Researcher: The surface our nanobody covers is a patch of loops, bordered by helices and a strand, on a YbaK/aminoacyl-tRNA synthetase-associated domain-containing protein.

The target sequence is MEVFEEIRKRLASKGIPFKTMTHEPVFTSEEAARVRGTTLESGAKAMVLRSGGKFYMFVISAAKKIDMRKAKKILGTKSLSFATPEEVFQNCHCEIGAVPPFGDLFGLEVFVDESVAGQETMNFNAGRHDTSMQMESKDYLKVVKHRLSSFSE

The starting nanobody is QVKLEESGGGLVQAGGSLRLSCAASERIQSGSVMAWFRQAPGAEREFVAVITWLSGTTYYADSVKGRFTISRDNAKVTVYLQMNNLKREDTAVYFCAVILSNDFDVKPENFDYWGQGTQVTVSS

This is the structural model for those sequences.
Amino acid sequence: MEVFEEIRKRLASKGIPFKTMTHEPVFTSEEAARVRGTTLESGAKAMVLRSGGKFYMFVISAAKKIDMRKAKKILGTKSLSFATPEEVFQNCHCEIGAVPPFGDLFGLEVFVDESVAGQETMNFNAGRHDTSMQMESKDYLKVVKHRLSSFSE
Amino acid sequence: QVKLEESGGGLVQAGGSLRLSCAASERIQSGSVMAWFRQAPGAEREFVAVITWLSGTTYYADSVKGRFTISRDNAKVTVYLQMNNLKREDTAVYFCAVILSNDFDVKPENFDYWGQGTQVTVSS
Repeated sequence: MEVFEEIRKRLASKGIPFKTMTHEPVFTSEEAARVRGTTLESGAKAMVLRSGGKFYMFVISAAKKIDMRKAKKILGTKSLSFATPEEVFQNCHCEIGAVPPFGDLFGLEVFVDESVAGQETMNFNAGRHDTSMQMESKDYLKVVKHRLSSFSE
Repeated sequence: QVKLEESGGGLVQAGGSLRLSCAASERIQSGSVMAWFRQAPGAEREFVAVITWLSGTTYYADSVKGRFTISRDNAKVTVYLQMNNLKREDTAVYFCAVILSNDFDVKPENFDYWGQGTQVTVSS
């Protein structure tokens, strides 16, 4: 299954405008912003977390770091860790660093930090390190089932 | 708990070549990313090269692009760094590392497991 194609089909079926870009593989948020020609703040990171055998997606601006204490409070748990690379692959069919912020496609509950909602557009890796997608943040919030929260440091 | 062991370092003349190896104690997870970093005396660790374990996608620091090649052997659970046309500025301790976190950025602070390092010294 091609994650990029599933996202593209979903957005197209809902009439959501988006842009795609193929570029050299990128492995930092700063490199991604540079090749895209966009601000660091408009980059969106999708992090997969694990608690009690269940997985969750937390989406945050690339300019921010997740505050694990805030994330634990949101979930009402004392036990929360990053999913392992194997768990990320099994749930999302992506290598780490290439996971798009579409956790509801993978059956994951999605939490979105206010740092993403505060941007006009968002930019993210779409299943591969050499492929980016851009869309309006307000359209993203309408098309992806999520809970808006605050979990940045 | 992954243990990483680098080997292949040593003294080499400028213009020469070395091949570093990094053996992992257990199977590398399919979604994982492995990298080489280096640290010269008095400097911070700096990124050299990275490879994704499953797809084999690579990326290099500008300072080594065209001279260094990262590769992996899944069966041997080993990552290699082929270093050609070595320069004095390549002198450093070279570390391999693996990501356990998926807060993805290939930076030293995002890697949890590191090898002990292997010294590379390039003489004139």

Modeller: That patch mixes hydrophobic and charged side chains, and all three binding loops, CDR1 to CDR3, reach it. Numbering is sequential along each chain, not by an antibody scheme. Every structure and outcome here comes from computational prediction, not from an assay.

Researcher: The first step is L54R/Y59F/F104H/V106S, across CDR2 and CDR3. What happens?

Modeller: Predicted affinity decreases, so the starting design remains the running best. Without its hydroxyl, binder residue 59 loses a hydrogen bond to target Glu31. Binder His104 keeps target Ile96 and Gly97 but gives up Phe27 and His129, and binder Arg54 stops packing against target Glu95. Binder Ser106 adds a hydrogen bond to the backbone of target Phe27, apparently too little to compensate. No single mutation can be blamed.

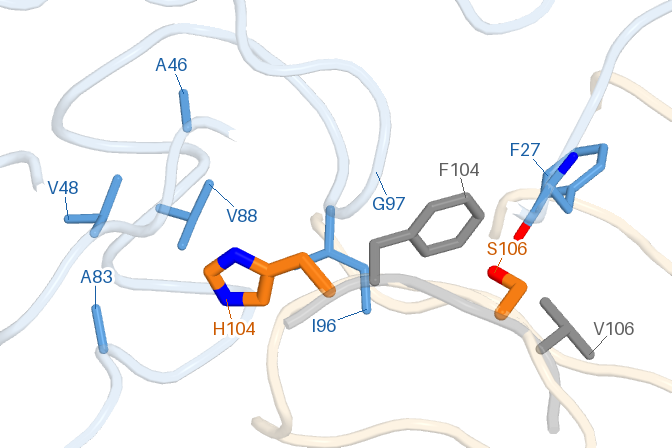
F104H/V106S near target Phe27, Ile96 and Gly97, with old side chains gray, new ones orange and target residues blue. Throughout, dashed lines are the polar contacts of just the one model drawn; some don't hold up in repeat predictions, and the text doesn't count them.

Researcher: What about S30R, in CDR1?

Modeller: It is predicted to improve binding and joins the running best. Binder Ser30 offers only a backbone hydrogen bond to target Glu86. Arginine keeps that, adds a bond between the backbones, forms a salt bridge with Glu86 and lies against target Phe89. Its length and positive charge plausibly suit this acidic helix, although binder Leu54 loses its backbone bond to target Glu95.

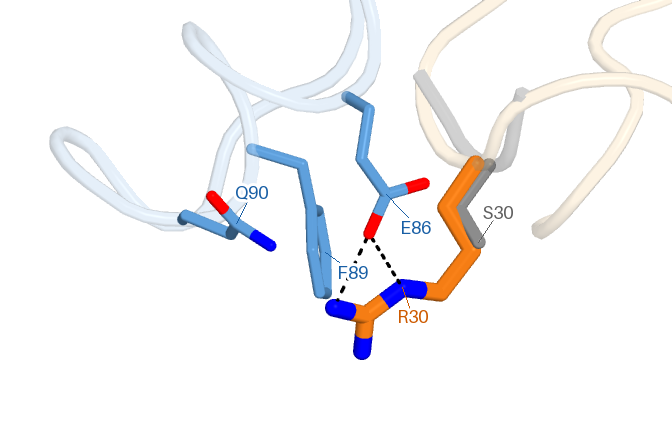
S30R beside target Glu86, Phe89 and Gln90.

Researcher: And T58R, in CDR2?

Modeller: That is predicted to be tolerated, with essentially no change, and is not carried forward. Threonine and arginine alike only graze target Pro25, so the new charge seems to have no partner.

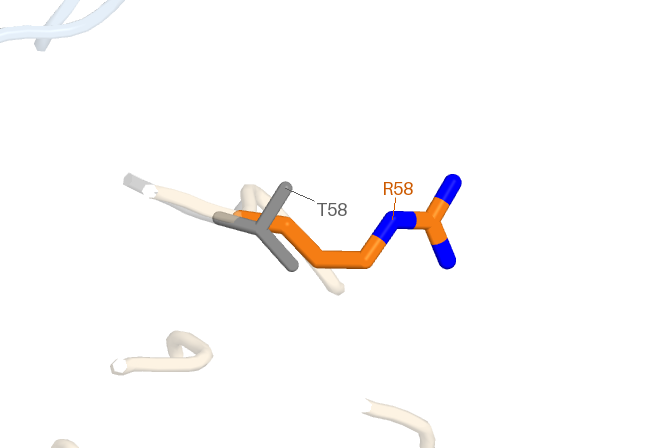
T58R, with no target residue close enough to be drawn.

Researcher: How does D105G fare in CDR3?

Modeller: Predicted affinity decreases sharply. Binder Asp105 rests on target Thr28 and hydrogen-bonds to both the backbone and side chain of target Ser29. Glycine loses those bonds, and the salt bridge from binder Asp103 to target Lys45 goes too. The aspartate probably anchors the loop, despite the like charge of target Glu30 nearby.

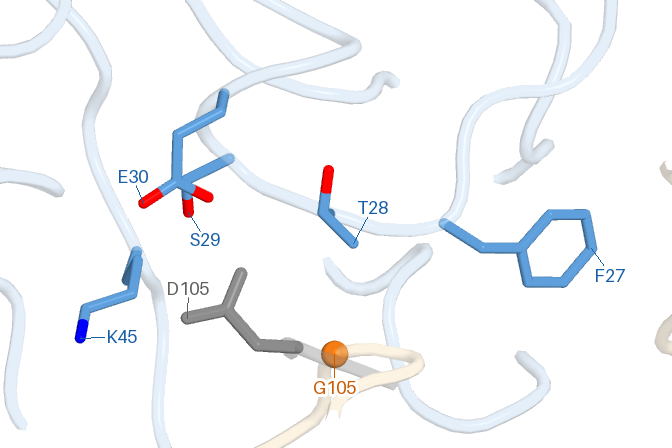
D105G with target Thr28, Ser29, Glu30 and Lys45.

Researcher: What does R30F/S55K/Y59M/F104V do?

Modeller: The combination is predicted to impair binding. Binder Phe30 loses the salt bridge and hydrogen bonds to target Glu86, while binder Lys55 and Met59 lose side-chain hydrogen bonds to target Glu95 and Glu31, respectively. In the running best, binder Phe104 touches target Phe27, Thr28, Ser29, Lys45, Gly97 and Asn125; the smaller valine reaches only Ile96 and Gly97. The backbone bond from binder Gly31 to target Ile96 also disappears, so the cost may be shared widely.

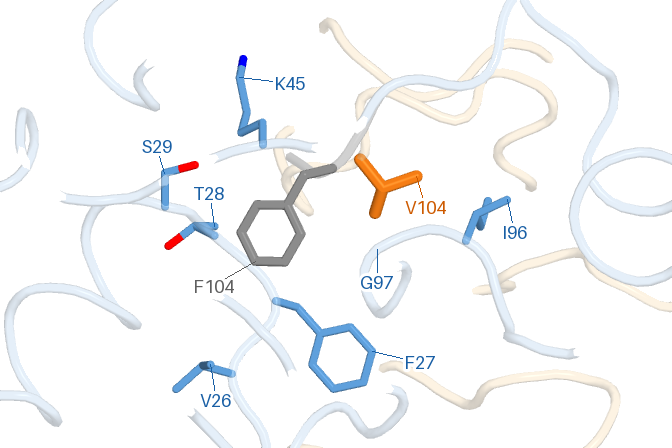
F104V among target Phe27, Lys45, Ile96 and Gly97.

Researcher: Suppose the step is T52V/L54M/Y59F/F104R.

Modeller: It is predicted to be very damaging. Binder Val52 and Phe59 lack the hydroxyls that bond to target Glu95 and Glu31, while binder Met54 still meets target Phe89. Binder Arg104 finds no stable contact, perhaps because a positive charge fits poorly where a ring sits beside target Lys45, though its share cannot be separated.

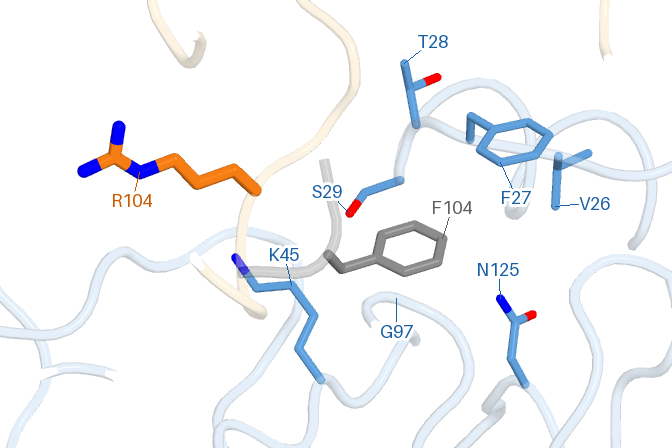
F104R with target Phe27, Lys45, Gly97 and Asn125.

Researcher: What comes of Q29L/V50R?

Modeller: Predicted affinity decreases greatly, and the nanobody cannot be placed reliably, so its new contacts are unknown. Binder Gln29 hydrogen-bonds to target Thr84 and the backbone of Glu86, which a leucine side chain cannot do. Binder Val50 sits against target Phe27, where a long, charged arginine may be hard to accommodate.

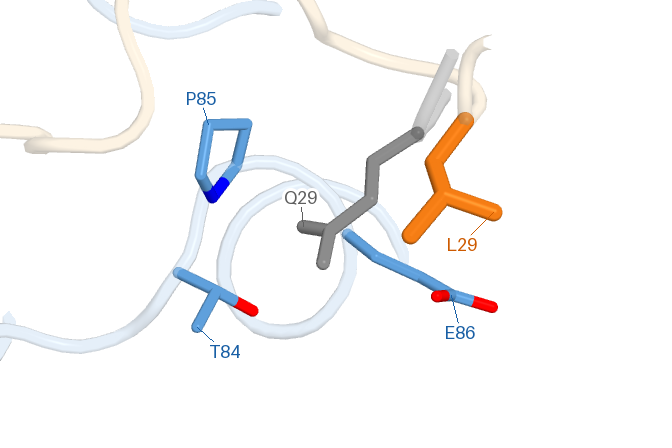
Q29L near target Thr84, Pro85 and Glu86.

Researcher: And two aromatic replacements, R30Y/T52W?

Modeller: Together they are predicted to impair binding severely, leaving no trustworthy arrangement of the complex. Tyrosine cannot keep binder Arg30's salt bridge to target Glu86. Binder Thr52 fits against target Phe27 and Glu95, hydrogen-bonding to the latter, and tryptophan may be too bulky there.

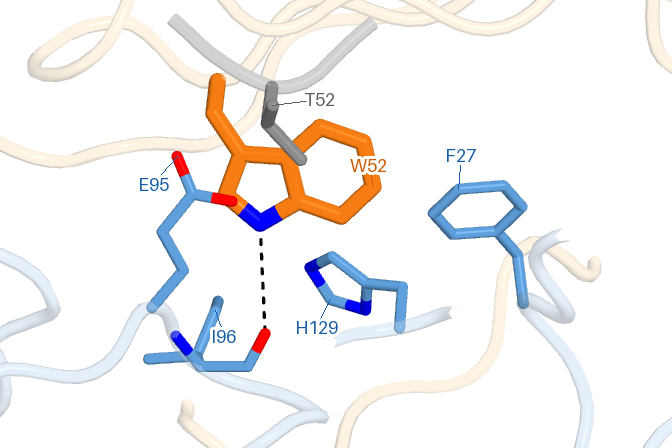
T52W with target Phe27, Glu95, Ile96 and His129.

Researcher: How about Q29K/S55F/F104R/D105P?

Modeller: That is predicted to be highly damaging, and the docking is too uncertain to describe. The step replaces the binder side chains that hydrogen-bond to target Thr84, Glu95 and Ser29, along with binder Phe104's ring. Proline may also constrain CDR3 unfavorably.

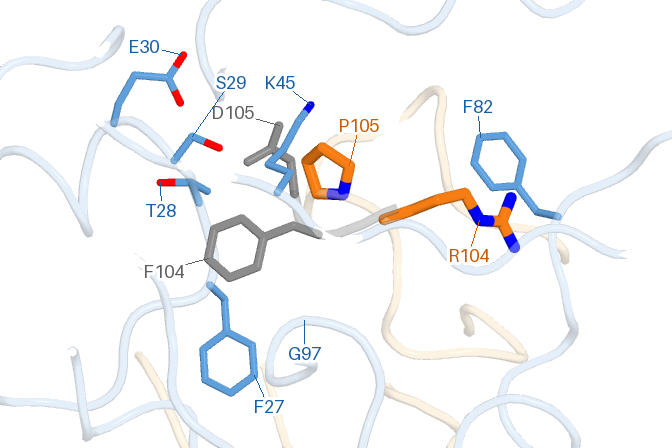
F104R/D105P laid onto the earlier design's pose, near target Phe27, Thr28, Ser29 and Lys45.

Researcher: What is the result of V33F/N102G, in CDR1 and CDR3?

Modeller: Predicted affinity increases, and both mutations join S30R in the running best. Binder Val33 touches only target Ile96, whereas phenylalanine spans Ile96 and Phe27, plausibly covering that hydrophobic surface more fully. Binder Asn102 has only marginal contact in the preceding running best, as does the glycine replacing it. Nearby, binder Phe104 trades target Phe27 for Met47, and binder Asp105 gains a salt bridge to target Lys45. Glycine may let the loop resettle, but this step cannot divide the credit.

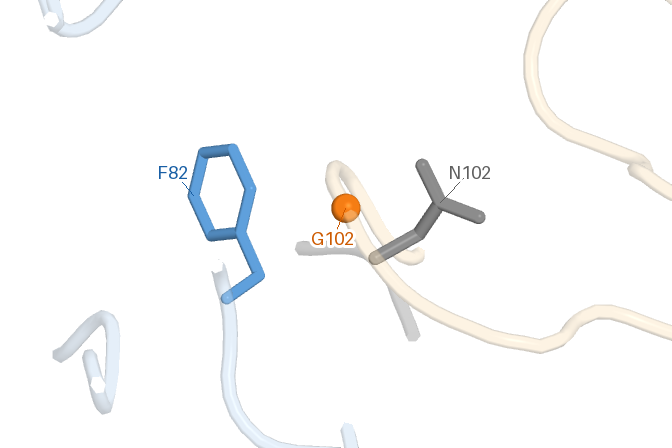
N102G beside target Phe82.

Researcher: What follows from R30Y/T57L/T58F/S101G?

Modeller: The set is predicted to be advantageous, and all four are carried forward. Binder Thr57 touches only target Pro25, while leucine also reaches the target loop of Arg128, His129 and Asp130. Binder Tyr30 makes a backbone bond with target Glu86 but gives up arginine's salt bridge and packing, and binder Gln29 loses its contacts with target Pro85 and Glu86. Binder Phe58 and Gly101 stay peripheral. Leucine's reach is a possible explanation, though this step does not isolate it.

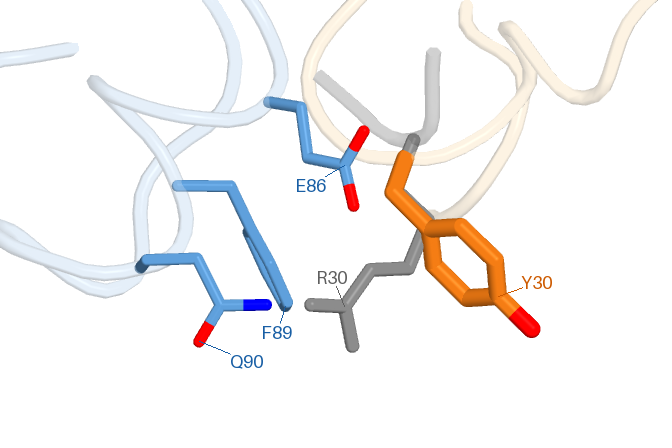
R30Y beside target Glu86, Phe89 and Gln90.

Researcher: What does L54W do in CDR2?

Modeller: It is predicted to impair binding, so leucine stays. Both residues lie against target Phe89 and Glu95 and bond to Glu95 through their backbone. The contacts do not explain the difference.

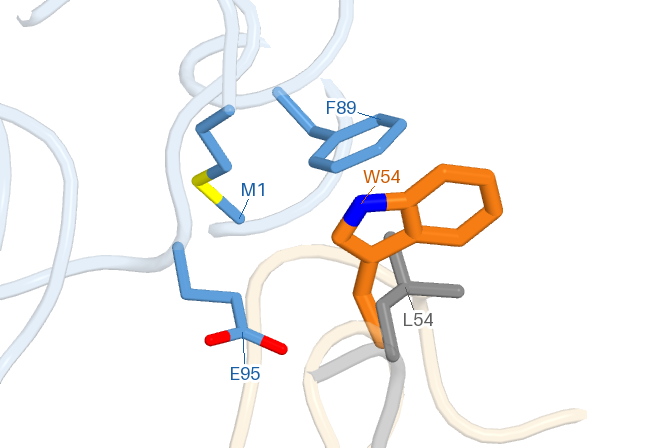
L54W near target Met1, Phe89 and Glu95.

Researcher: And G31S/W53D?

Modeller: Predicted affinity decreases steeply. Binder Gly31 makes a backbone hydrogen bond with target Ile96 that serine loses, perhaps because the close approach leaves little room for a side chain. Binder residue 53 only brushes target Glu95 either way, though aspartate brings a like charge near it. Binder Leu57 also slips off target Arg128 and Asp130, while binder Thr52 regains a bond to target Glu95.

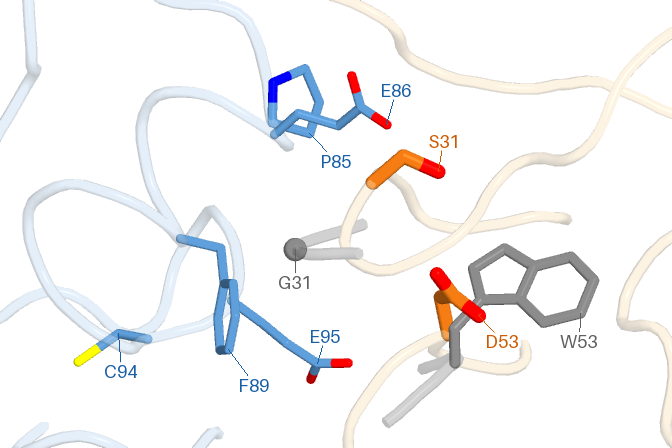
G31S/W53D with target Pro85, Glu86, Phe89 and Glu95.

Researcher: How does G31I/L54M/F104L/V106I compare?

Modeller: It is predicted to be very damaging, with no dependable placement on the target. Branched isoleucine could disrupt binder Gly31's backbone bond to target Ile96, and leucine may not replace binder Phe104's ring against target Lys45, Met47, Ile96 and Gly97. The milder changes at binder positions 54 and 106 could contribute too.

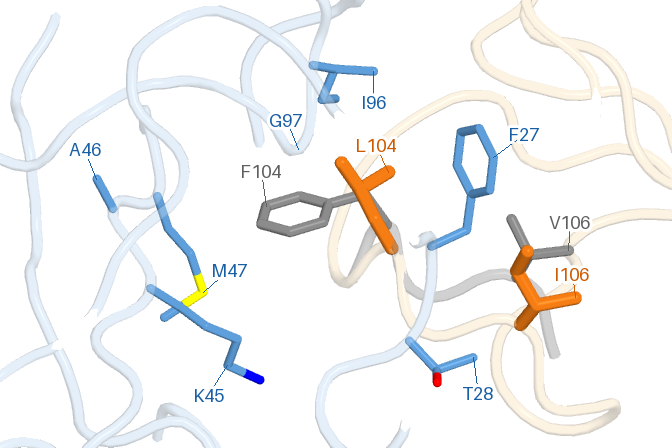
F104L/V106I among target Phe27, Lys45, Met47 and Ile96.

Researcher: What about L57T, restoring the starting residue?

Modeller: Predicted affinity decreases, and leucine is retained. Binder Thr57 touches target Pro25 and Phe27 but no longer Arg128, His129 or Asp130, and binder Leu54 loses its backbone bond to target Glu95. Binder Gln29 recovers contacts with target Pro85 and Glu86, without making up the loss. This isolates a benefit of binder Leu57, probably from its longer reach.

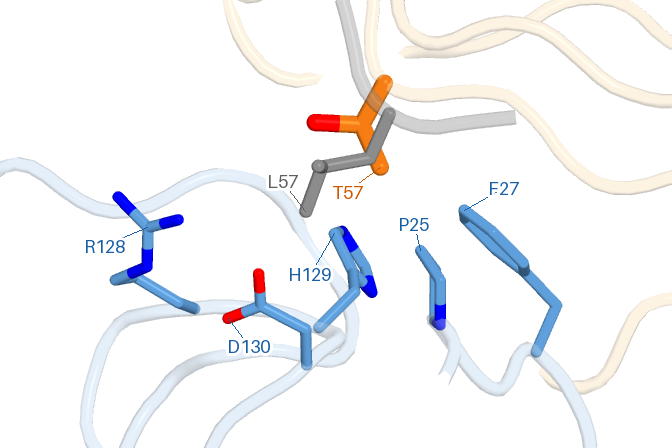
L57T with target Pro25, Phe27, Arg128, His129 and Asp130.

Researcher: What happens with Y30S/F104L/D105S/V106I?

Modeller: These mutations are predicted to impair binding greatly, and the new contacts cannot be read with confidence. Serine cannot reproduce binder Asp105's salt bridge to target Lys45 and may not keep its bonds to target Ser29, while the neighboring binder Phe104 loses its ring. Binder positions 30 and 106 bond through their backbones, so they seem less likely causes.

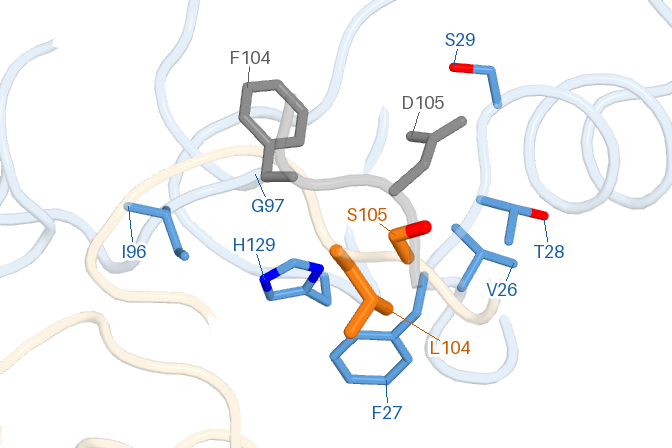
F104L/D105S laid onto the earlier design's pose, near target Phe27, Thr28, Ser29 and Ile96.

Researcher: And L100P, in CDR3?

Modeller: It is predicted to be damaging. Binder residue 100 only skims target Thr84 and Pro85 in either form, but its neighbor Ile99 loses contact with target Ile96. Proline's restricted backbone may shift the loop.

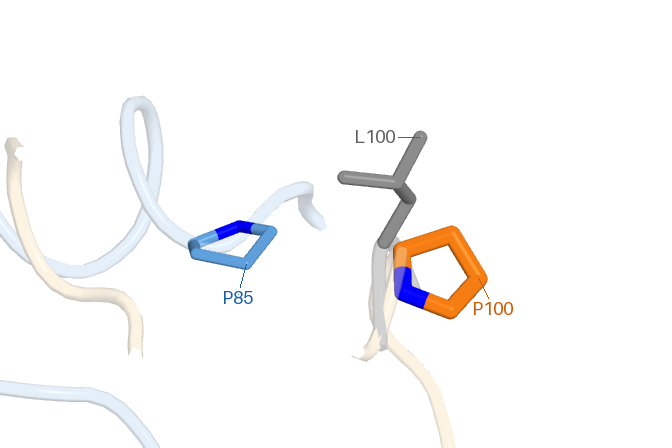
L100P beside target Pro85.

Researcher: How does F33V/L57T fare?

Modeller: Predicted affinity decreases by a large margin. Binder Thr57 again loses the target loop from Arg128 to Asp130, and binder Val33 keeps target Ile96 but loses Phe27. Since L57T alone costs less, binder Phe33 appears to contribute in its own right, probably by bridging those two hydrophobic residues.

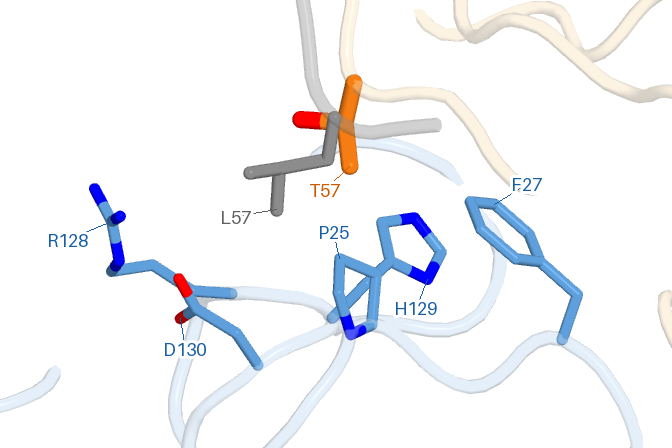
L57T near target Pro25, Phe27 and Arg128 to Asp130.

Researcher: Which design is best overall?

Modeller: The one carrying S30Y/V33F/T57L/T58F/S101G/N102G relative to the start. Its predicted affinity is far higher, and its interface is modelled with confidence.

Its sequence is QVKLEESGGGLVQAGGSLRLSCAASERIQYGSFMAWFRQAPGAEREFVAVITWLSGLFYYADSVKGRFTISRDNAKVTVYLQMNNLKREDTAVYFCAVILGGDFDVKPENFDYWGQGTQVTVSS

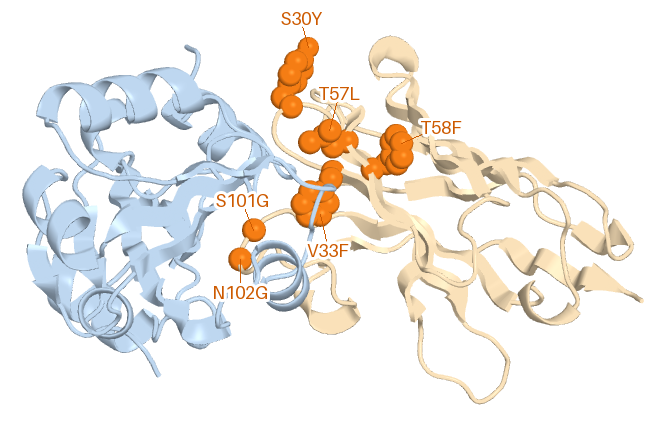
The whole final complex, with the target pale blue, the binder pale orange and side chains that differ from the start as orange spheres.

Researcher: What does this target want from a binder?

Modeller: The predictions favor hydrophobic cover over target Phe27 and Ile96, with polar anchors around it. The clearest support is for three binder residues: aromatic Phe33 across that pair, Leu57 reaching target Arg128 to Asp130, and Asp105 bonding to target Ser29 and Lys45. At binder position 54, leucine is favored over tryptophan against target Phe89.

Combined mutations suggest, less directly, keeping binder Gly31 for its backbone bond, an aromatic Phe104, compact Val50 and Thr52 against target Phe27, and binder Ser55's hydroxyl for target Glu95. At binder position 30, arginine is favored over serine, yet the best design has tyrosine, so that salt bridge appears optional.

The predictions disfavor stripping the side chain from binder Asp105 or putting proline at position 100. They also disfavor the combinations that enlarge binder Gly31, crowd positions 50 or 52, or replace Phe104 with a smaller or charged residue.